# Fitting a nanobody to a DUF167 protein

The only tryptophan in the DUF167 domain-containing protein from Ferroplasma sp. lay on a loop within the site studied here, which also included strand residues and the end of a helix. The binder was a nanobody. All structures and changes in binding were computed, and none was checked by experiment.

Target sequence: MANYINVHVHRGKSGISPGKEWYDVYTMEPFENNRANRDIINQLSKYFNIDYRSIEIARGPTSRKKVIKIND

Starting nanobody: QVQLVESGGGLVQAGGSLRLSCAASGRTSRIFAMGWFRQAPGKEREFVAAIILNRGTTYYADSVKGRFTISRDNAKNTVYLQMNSLKPEDTAVYYCAAGSPGALPFSPESMGYWGQGTQVTVSS

Backbone model:
Amino acid sequence: MANYINVHVHRGKSGISPGKEWYDVYTMEPFENNRANRDIINQLSKYFNIDYRSIEIARGPTSRKKVIKIND
Amino acid sequence: QVQLVESGGGLVQAGGSLRLSCAASGRTSRIFAMGWFRQAPGKEREFVAAIILNRGTTYYADSVKGRFTISRDNAKNTVYLQMNSLKPEDTAVYYCAAGSPGALPFSPESMGYWGQGTQVTVSS
Repeated sequence: MANYINVHVHRGKSGISPGKEWYDVYTMEPFENNRANRDIINQLSKYFNIDYRSIEIARGPTSRKKVIKIND
Repeated sequence: QVQLVESGGGLVQAGGSLRLSCAASGRTSRIFAMGWFRQAPGKEREFVAAIILNRGTTYYADSVKGRFTISRDNAKNTVYLQMNSLKPEDTAVYYCAAGSPGALPFSPESMGYWGQGTQVTVSS
């Protein structure tokens, strides 16, 4: 079953902070879509302890506000 | 798929302590977080405390910080809520909850699994 979560991306030291309605994800990678997005997926994989291939950006690949699909 | 069984509730005088337990069974490998919510009569279910099982990170509602401690025993798939310095305002049914990856551990709407609840009554 797939879960969808909201992620808000910020520049800063790598880390994930859960909020009431979204996860705040911090990255030092450039916000250009492929570099930051790959880092975000890797961070979520480690945070949830799930395979990175189960994680995709369903919405907002070029936006700091993203919808993430988790297939686990 | 996941079954949650609470224990440890009861009647206690103000200033006293209780320890709640919640054992998870079934497909527990899909559980990312476990925690406690409570509901007093006439009120909505509210967040109390949560723990991220793989990291041990804990979260507390402001009203219980410094008095309640959540902990885990991953080998037993069990979380505990140590409640100290209890006040009459802590009187409620306490529910264990569990969430899969992606669940926000502070929100009852996002938690996928619930126990039946255990009554905690704090008398003055």

Numbering runs sequentially along each chain, without an antibody scheme. Initially, the nanobody's CDR1 and CDR2 loops met the target's helix around Tyr47, while CDR3 reached Asn3, Phe48 and the stretch from Gly19 to Tyr23. All mutations were in the nanobody, and each mutant was built from and compared with the current lead.

## Mutant 1: P108A

P108A was predicted to bind much more tightly and became the current lead. Neither residue at this CDR3 position held a steady target contact, but nanobody Pro101 gained one with target Ile50. Removing the rigid proline may have let the loop settle differently.

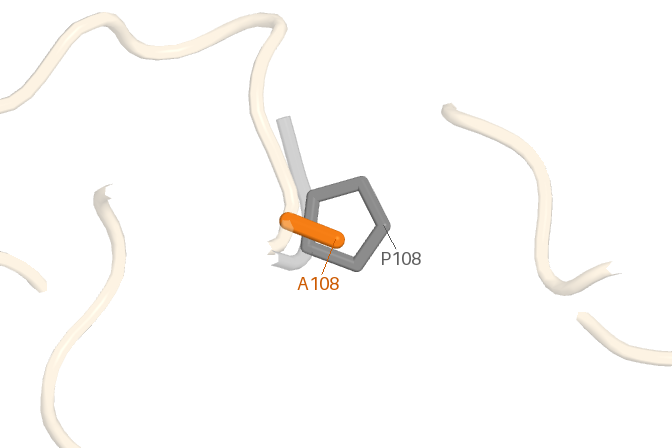
P108A has no target residue near enough to draw; close-ups show old side chains in gray, new ones in orange and target residues in blue. These views use one predicted model apiece and draw its polar contacts as dashes; the description keeps to bonds found in a majority of the models.

## Mutant 2: A103P + L104Y + P105Y

A103P + L104Y + P105Y underperformed badly in silico, with no reliable binding pose. In the lead's CDR3, Ala103 made a backbone hydrogen bond to target Tyr23, Leu104 lay against Glu21, Trp22 and Tyr23, and Pro105 touched Pro18. Any of the three replacements could have spoiled that fit.

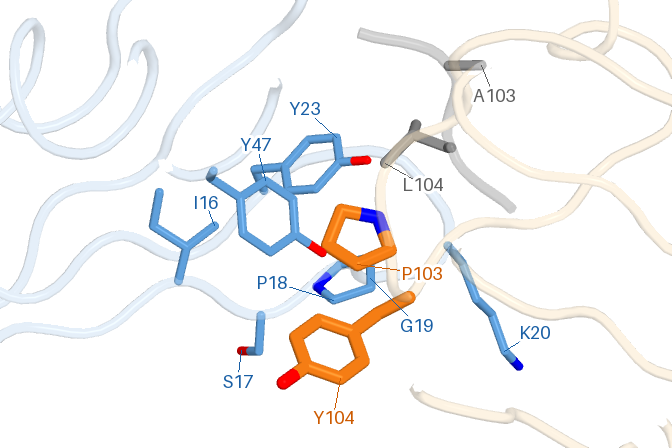
L104Y and A103P are overlaid on the earlier pose, near target Pro18, Gly19, Lys20 and Tyr23.

## Mutant 3: Y59E + S100H + G102T

Predicted binding was far weaker for Y59E + S100H + G102T, which could not be placed with confidence. Tyr59 in CDR2 had rested on target Pro18. In CDR3, Ser100 had hydrogen-bonded to target Asn3, and Gly102 had grazed Ile5, Tyr23, Phe48 and Ile70. The three effects could not be separated.

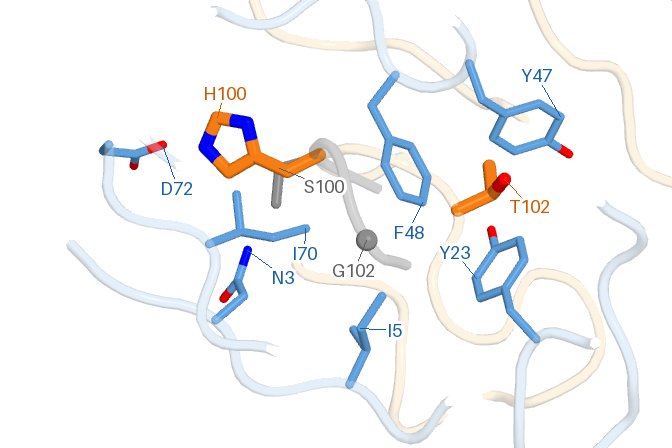
G102T and S100H are overlaid on the earlier pose, near target Asn3, Ile5, Phe48 and Ile70.

## Mutant 4: R55K + S100E + F106L

R55K + S100E + F106L performed about as well as the lead in silico and was not kept. Lys55 in CDR2 lost arginine's contact with target Tyr47, and Glu100 traded the Asn3 hydrogen bond for a position near the like-charged target Asp72. Leu106 touched target Gly19 and Lys20 instead of Pro18 and Gly19, while nanobody Tyr59 gained a hydrogen bond to Tyr47. Gains and losses may have cancelled.

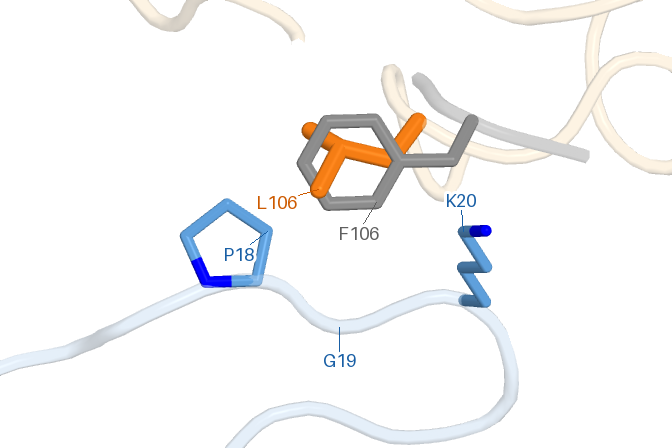
F106L is shown with target Pro18, Gly19 and Lys20.

## Mutant 5: F32L + L104D + F106Y

F32L + L104D + F106Y was predicted to bind far more weakly, without a dependable pose. Three hydrophobic contacts changed together: CDR1's Phe32 against target Tyr47 and Phe48, Leu104 against the Trp22 stretch, and Phe106 against Pro18 and Gly19. Burying aspartate's charge was one plausible cost.

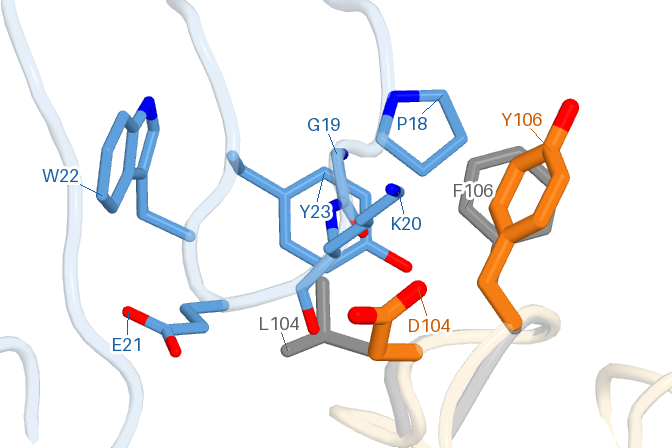
L104D and F106Y are overlaid on the earlier pose, beside target Pro18 through Tyr23.

## Mutant 6: G102A

G102A alone underperformed severely in silico and left the pose uncertain. Glycine had lightly touched target Ile5, Tyr23, Phe48 and Ile70. Either there was no room for even a methyl group, or the loop needed backbone angles that only glycine readily adopts.

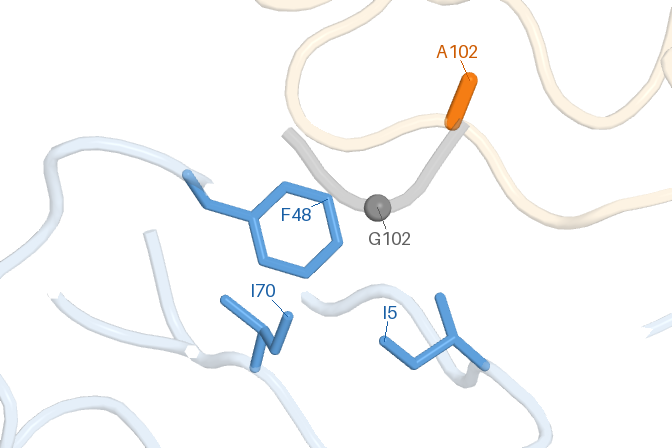
G102A is shown with target Ile5, Phe48 and Ile70.

## Mutant 7: Y59F + G102Y + L104H

With Y59F + G102Y + L104H, predicted binding fell sharply and no convincing pose emerged. Position 59, by target Pro18, lost its hydroxyl, and position 104, by Trp22, became more polar. Given mutant 6, the bulky ring replacing Gly102 could have been enough to cause the decline.

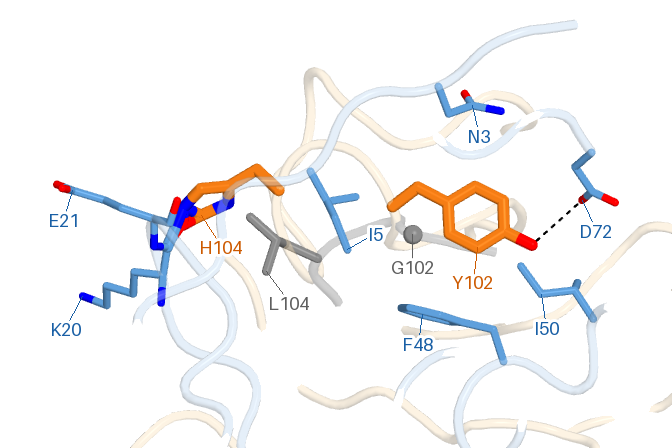
L104H and G102Y are shown with target Asn3, Ile5, Lys20, Glu21 and Phe48.

## Mutant 8: F32Y

F32Y was predicted to bind more weakly. The ring still met target Tyr47 and Phe48, and it added a hydrogen bond to Tyr23. Nanobody Ile52 and Tyr59 also gained contacts with Tyr47, as did Asn54 with target Asn49. These gains did not explain the decline, though stripping water from the new hydroxyl may have been costly.

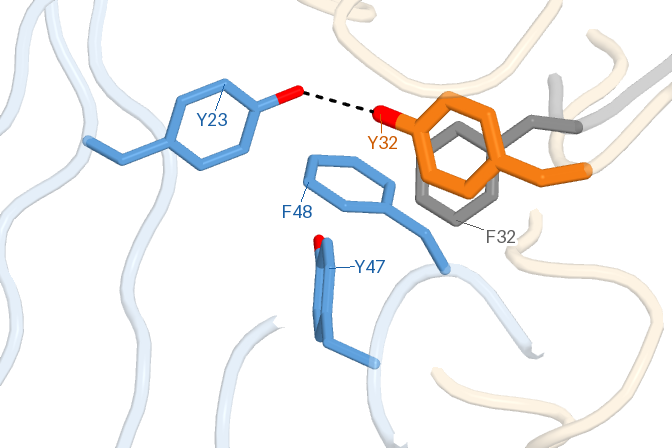
F32Y is shown with target Tyr23, Tyr47 and Phe48.

## Mutant 9: L104G

L104G fell far behind the lead in silico, with no trustworthy pose. It removed the side chain lying against target Glu21, Trp22 and Tyr23. This single mutation suggested that leucine's nonpolar bulk helped anchor CDR3, although glycine could also have loosened the loop.

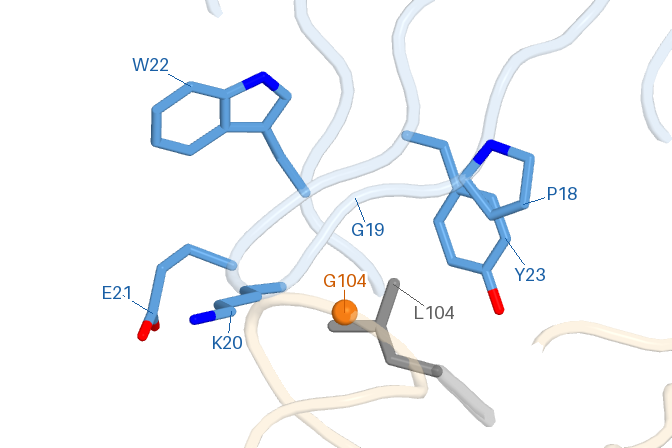
L104G is shown with target Pro18 through Tyr23.

## Mutant 10: S100L

S100L outperformed the current lead in silico and replaced it. Leucine gave up serine's hydrogen bond to target Asn3 and made no lasting target contact, while nanobody Phe106 gained a contact with target Lys20. The bond was evidently dispensable, and the benefit may have come indirectly through loop shape.

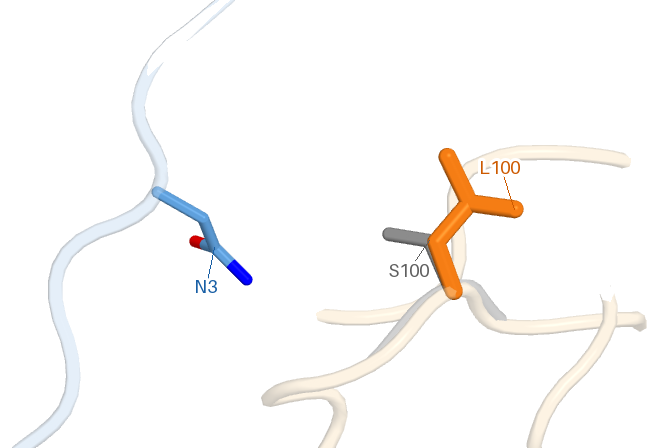
S100L is shown with target Asn3.

## Mutant 11: P101L + F106E + S107V

Much weaker binding was predicted for P101L + F106E + S107V. In CDR3, Leu101 kept proline's contacts with target Phe48 and Ile50 and reached Ile70, but lost the backbone hydrogen bond to Asn3. Glu106 let go of target Gly19 and Lys20. Closer contact between Val107 and Lys20, with gains elsewhere, apparently could not compensate.

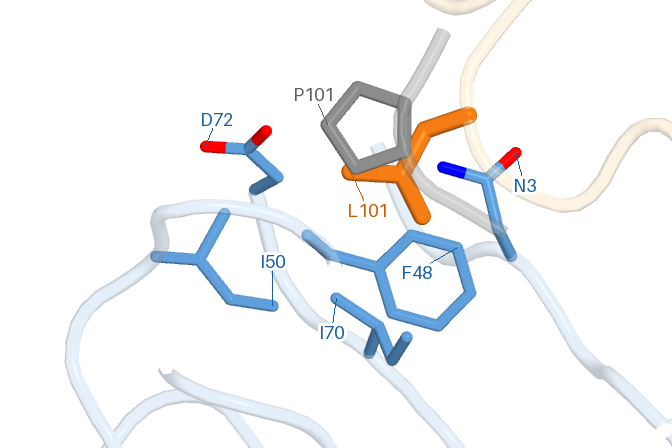
P101L is shown with target Asn3, Phe48, Ile50, Ile70 and Asp72.

## Mutant 12: F32Y

F32Y, now on the lead carrying Leu100, again underperformed in silico. Tyrosine once more kept the aromatic contacts and bonded to target Tyr23, but nanobody Asn54 lost its hydrogen bond to the backbone of target Tyr47. Both backgrounds thus favored the plain phenyl ring.

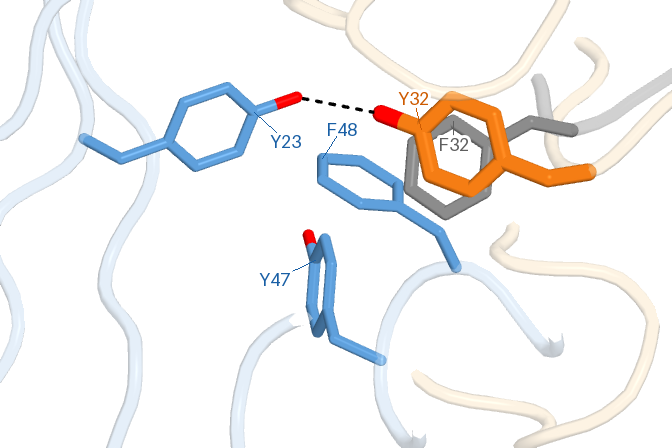
F32Y is shown beside target Tyr23, Tyr47 and Phe48.

## Mutant 13: E109S

E109S left predicted binding essentially unchanged and was not carried forward. Neither side chain at this CDR3 position engaged the target consistently, so the charge seemed to matter little.

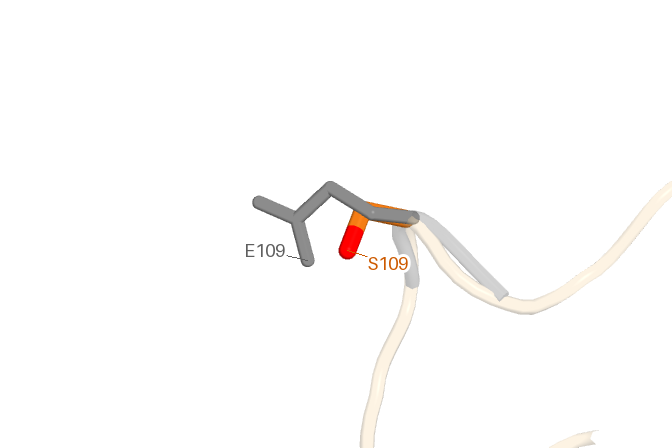
E109S is shown with no target residue close enough to draw.

## Mutant 14: R30G + R55N + G102F

R30G + R55N + G102F underperformed by a wide margin in silico and lacked a credible pose. It removed the salt bridge from CDR1's Arg30 to target Asp72 and shortened the side chain that met target Tyr47. Because Gly102 was also replaced, the value of either arginine remained unclear.

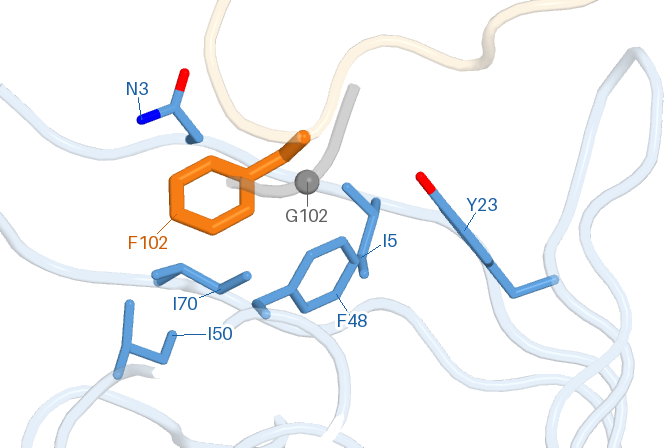
G102F is shown with target Asn3, Ile5, Tyr23, Phe48, Ile50 and Ile70.

## Mutant 15: A33V + T57D + S107A

A33V + T57D + S107A was predicted to bind more tightly and became the current lead. Positions 33 in CDR1 and 57 in CDR2 had no stable target contact before or after, and Ala107, like serine, only brushed target Lys20. The contacts did not explain the gain, and no single mutation could be credited.

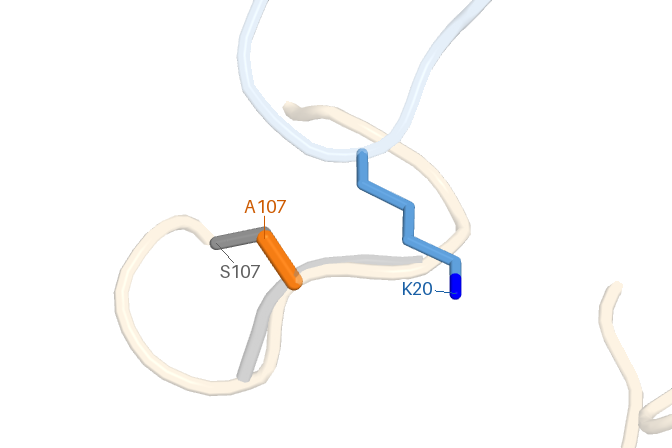
S107A is shown with target Lys20.

## Mutant 16: G102R

For G102R, predicted binding was much weaker. Arginine leaned against target Asn3 and hydrogen-bonded to it, but nanobody Pro101 lost its own backbone bond to that residue. As with alanine, adding a side chain seemed to disturb a closely fitted loop.

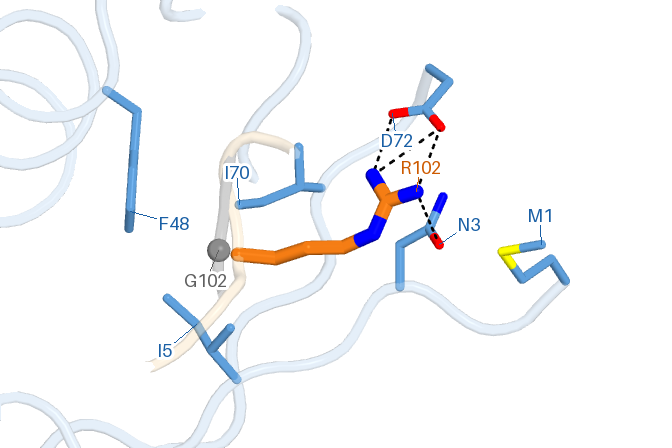
G102R is shown with target Asn3, Ile5, Phe48, Ile70 and Asp72.

## Mutant 17: P101M

P101M underperformed heavily in silico. Methionine retained target Phe48 and Ile50 and extended to Ile70 and Asp72, yet the backbone bond to Asn3 vanished, and nanobody Phe106 lost touch with target Pro18. Like Leu101, it reached farther but probably held the backbone less well than proline's ring.

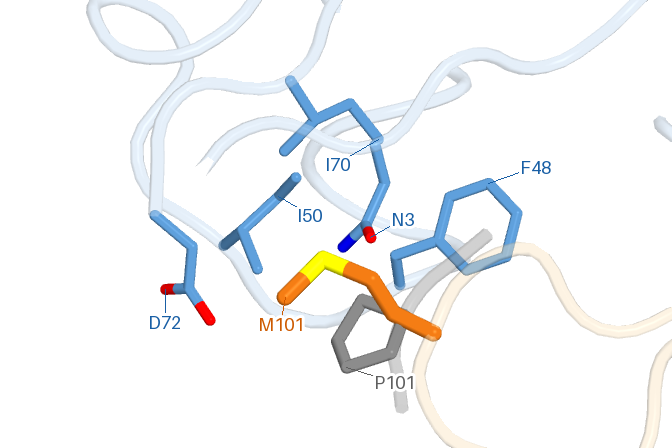
P101M is shown with target Asn3, Phe48, Ile50, Ile70 and Asp72.

## Mutant 18: P101G

P101G was predicted to bind far more weakly, and its pose was unresolved. Glycine removed both the ring that met target Phe48 and Ile50 and its restraint on the backbone bonded to Asn3. Smaller and larger replacements had now fared poorly, pointing to a need for proline's shape and rigidity.

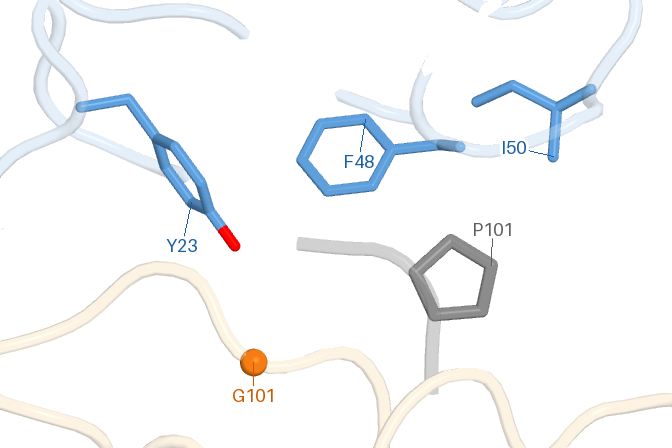
P101G is overlaid on the earlier pose, near target Tyr23, Phe48 and Ile50.

## What the target wants from a binder

The best design was mutant 15, carrying A33V + T57D + S100L + S107A + P108A. It had a confidently modelled interface and far outperformed the starting nanobody in silico.

Final nanobody: QVQLVESGGGLVQAGGSLRLSCAASGRTSRIFVMGWFRQAPGKEREFVAAIILNRGDTYYADSVKGRFTISRDNAKNTVYLQMNSLKPEDTAVYYCAAGLPGALPFAAESMGYWGQGTQVTVSS

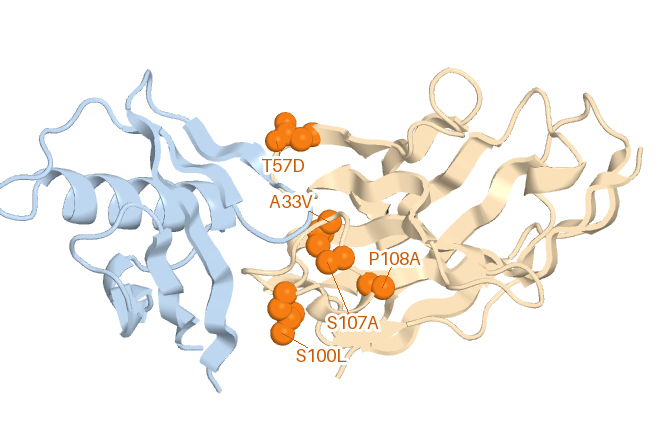
The final complex shows the target in pale blue, the nanobody in pale orange and side chains changed from the start as orange spheres.

The predictions favored a closely fitted CDR3: rigid Pro101 against target Phe48 and Ile50 with its backbone bonded to Asn3, glycine at 102, and hydrophobic Leu104 against Glu21, Trp22 and Tyr23. In CDR1, they preferred phenylalanine to tyrosine at 32, facing target Tyr47 and Phe48.

Other contacts were never tested singly. Nanobody Arg30 paired with target Asp72, Arg55 met Tyr47, and Ala103 made a backbone bond to Tyr23. Nanobody Tyr59, Pro105 and Phe106 gathered around target Pro18, with Phe106 extending to Gly19 and Lys20.

The predicted gains came from positions left with little or no direct contact, including alanine at 108 and leucine at 100. The predictions argued against replacing Pro101, adding a side chain at 102, stripping the one at 104, or assuming that an extra hydrogen bond means tighter binding.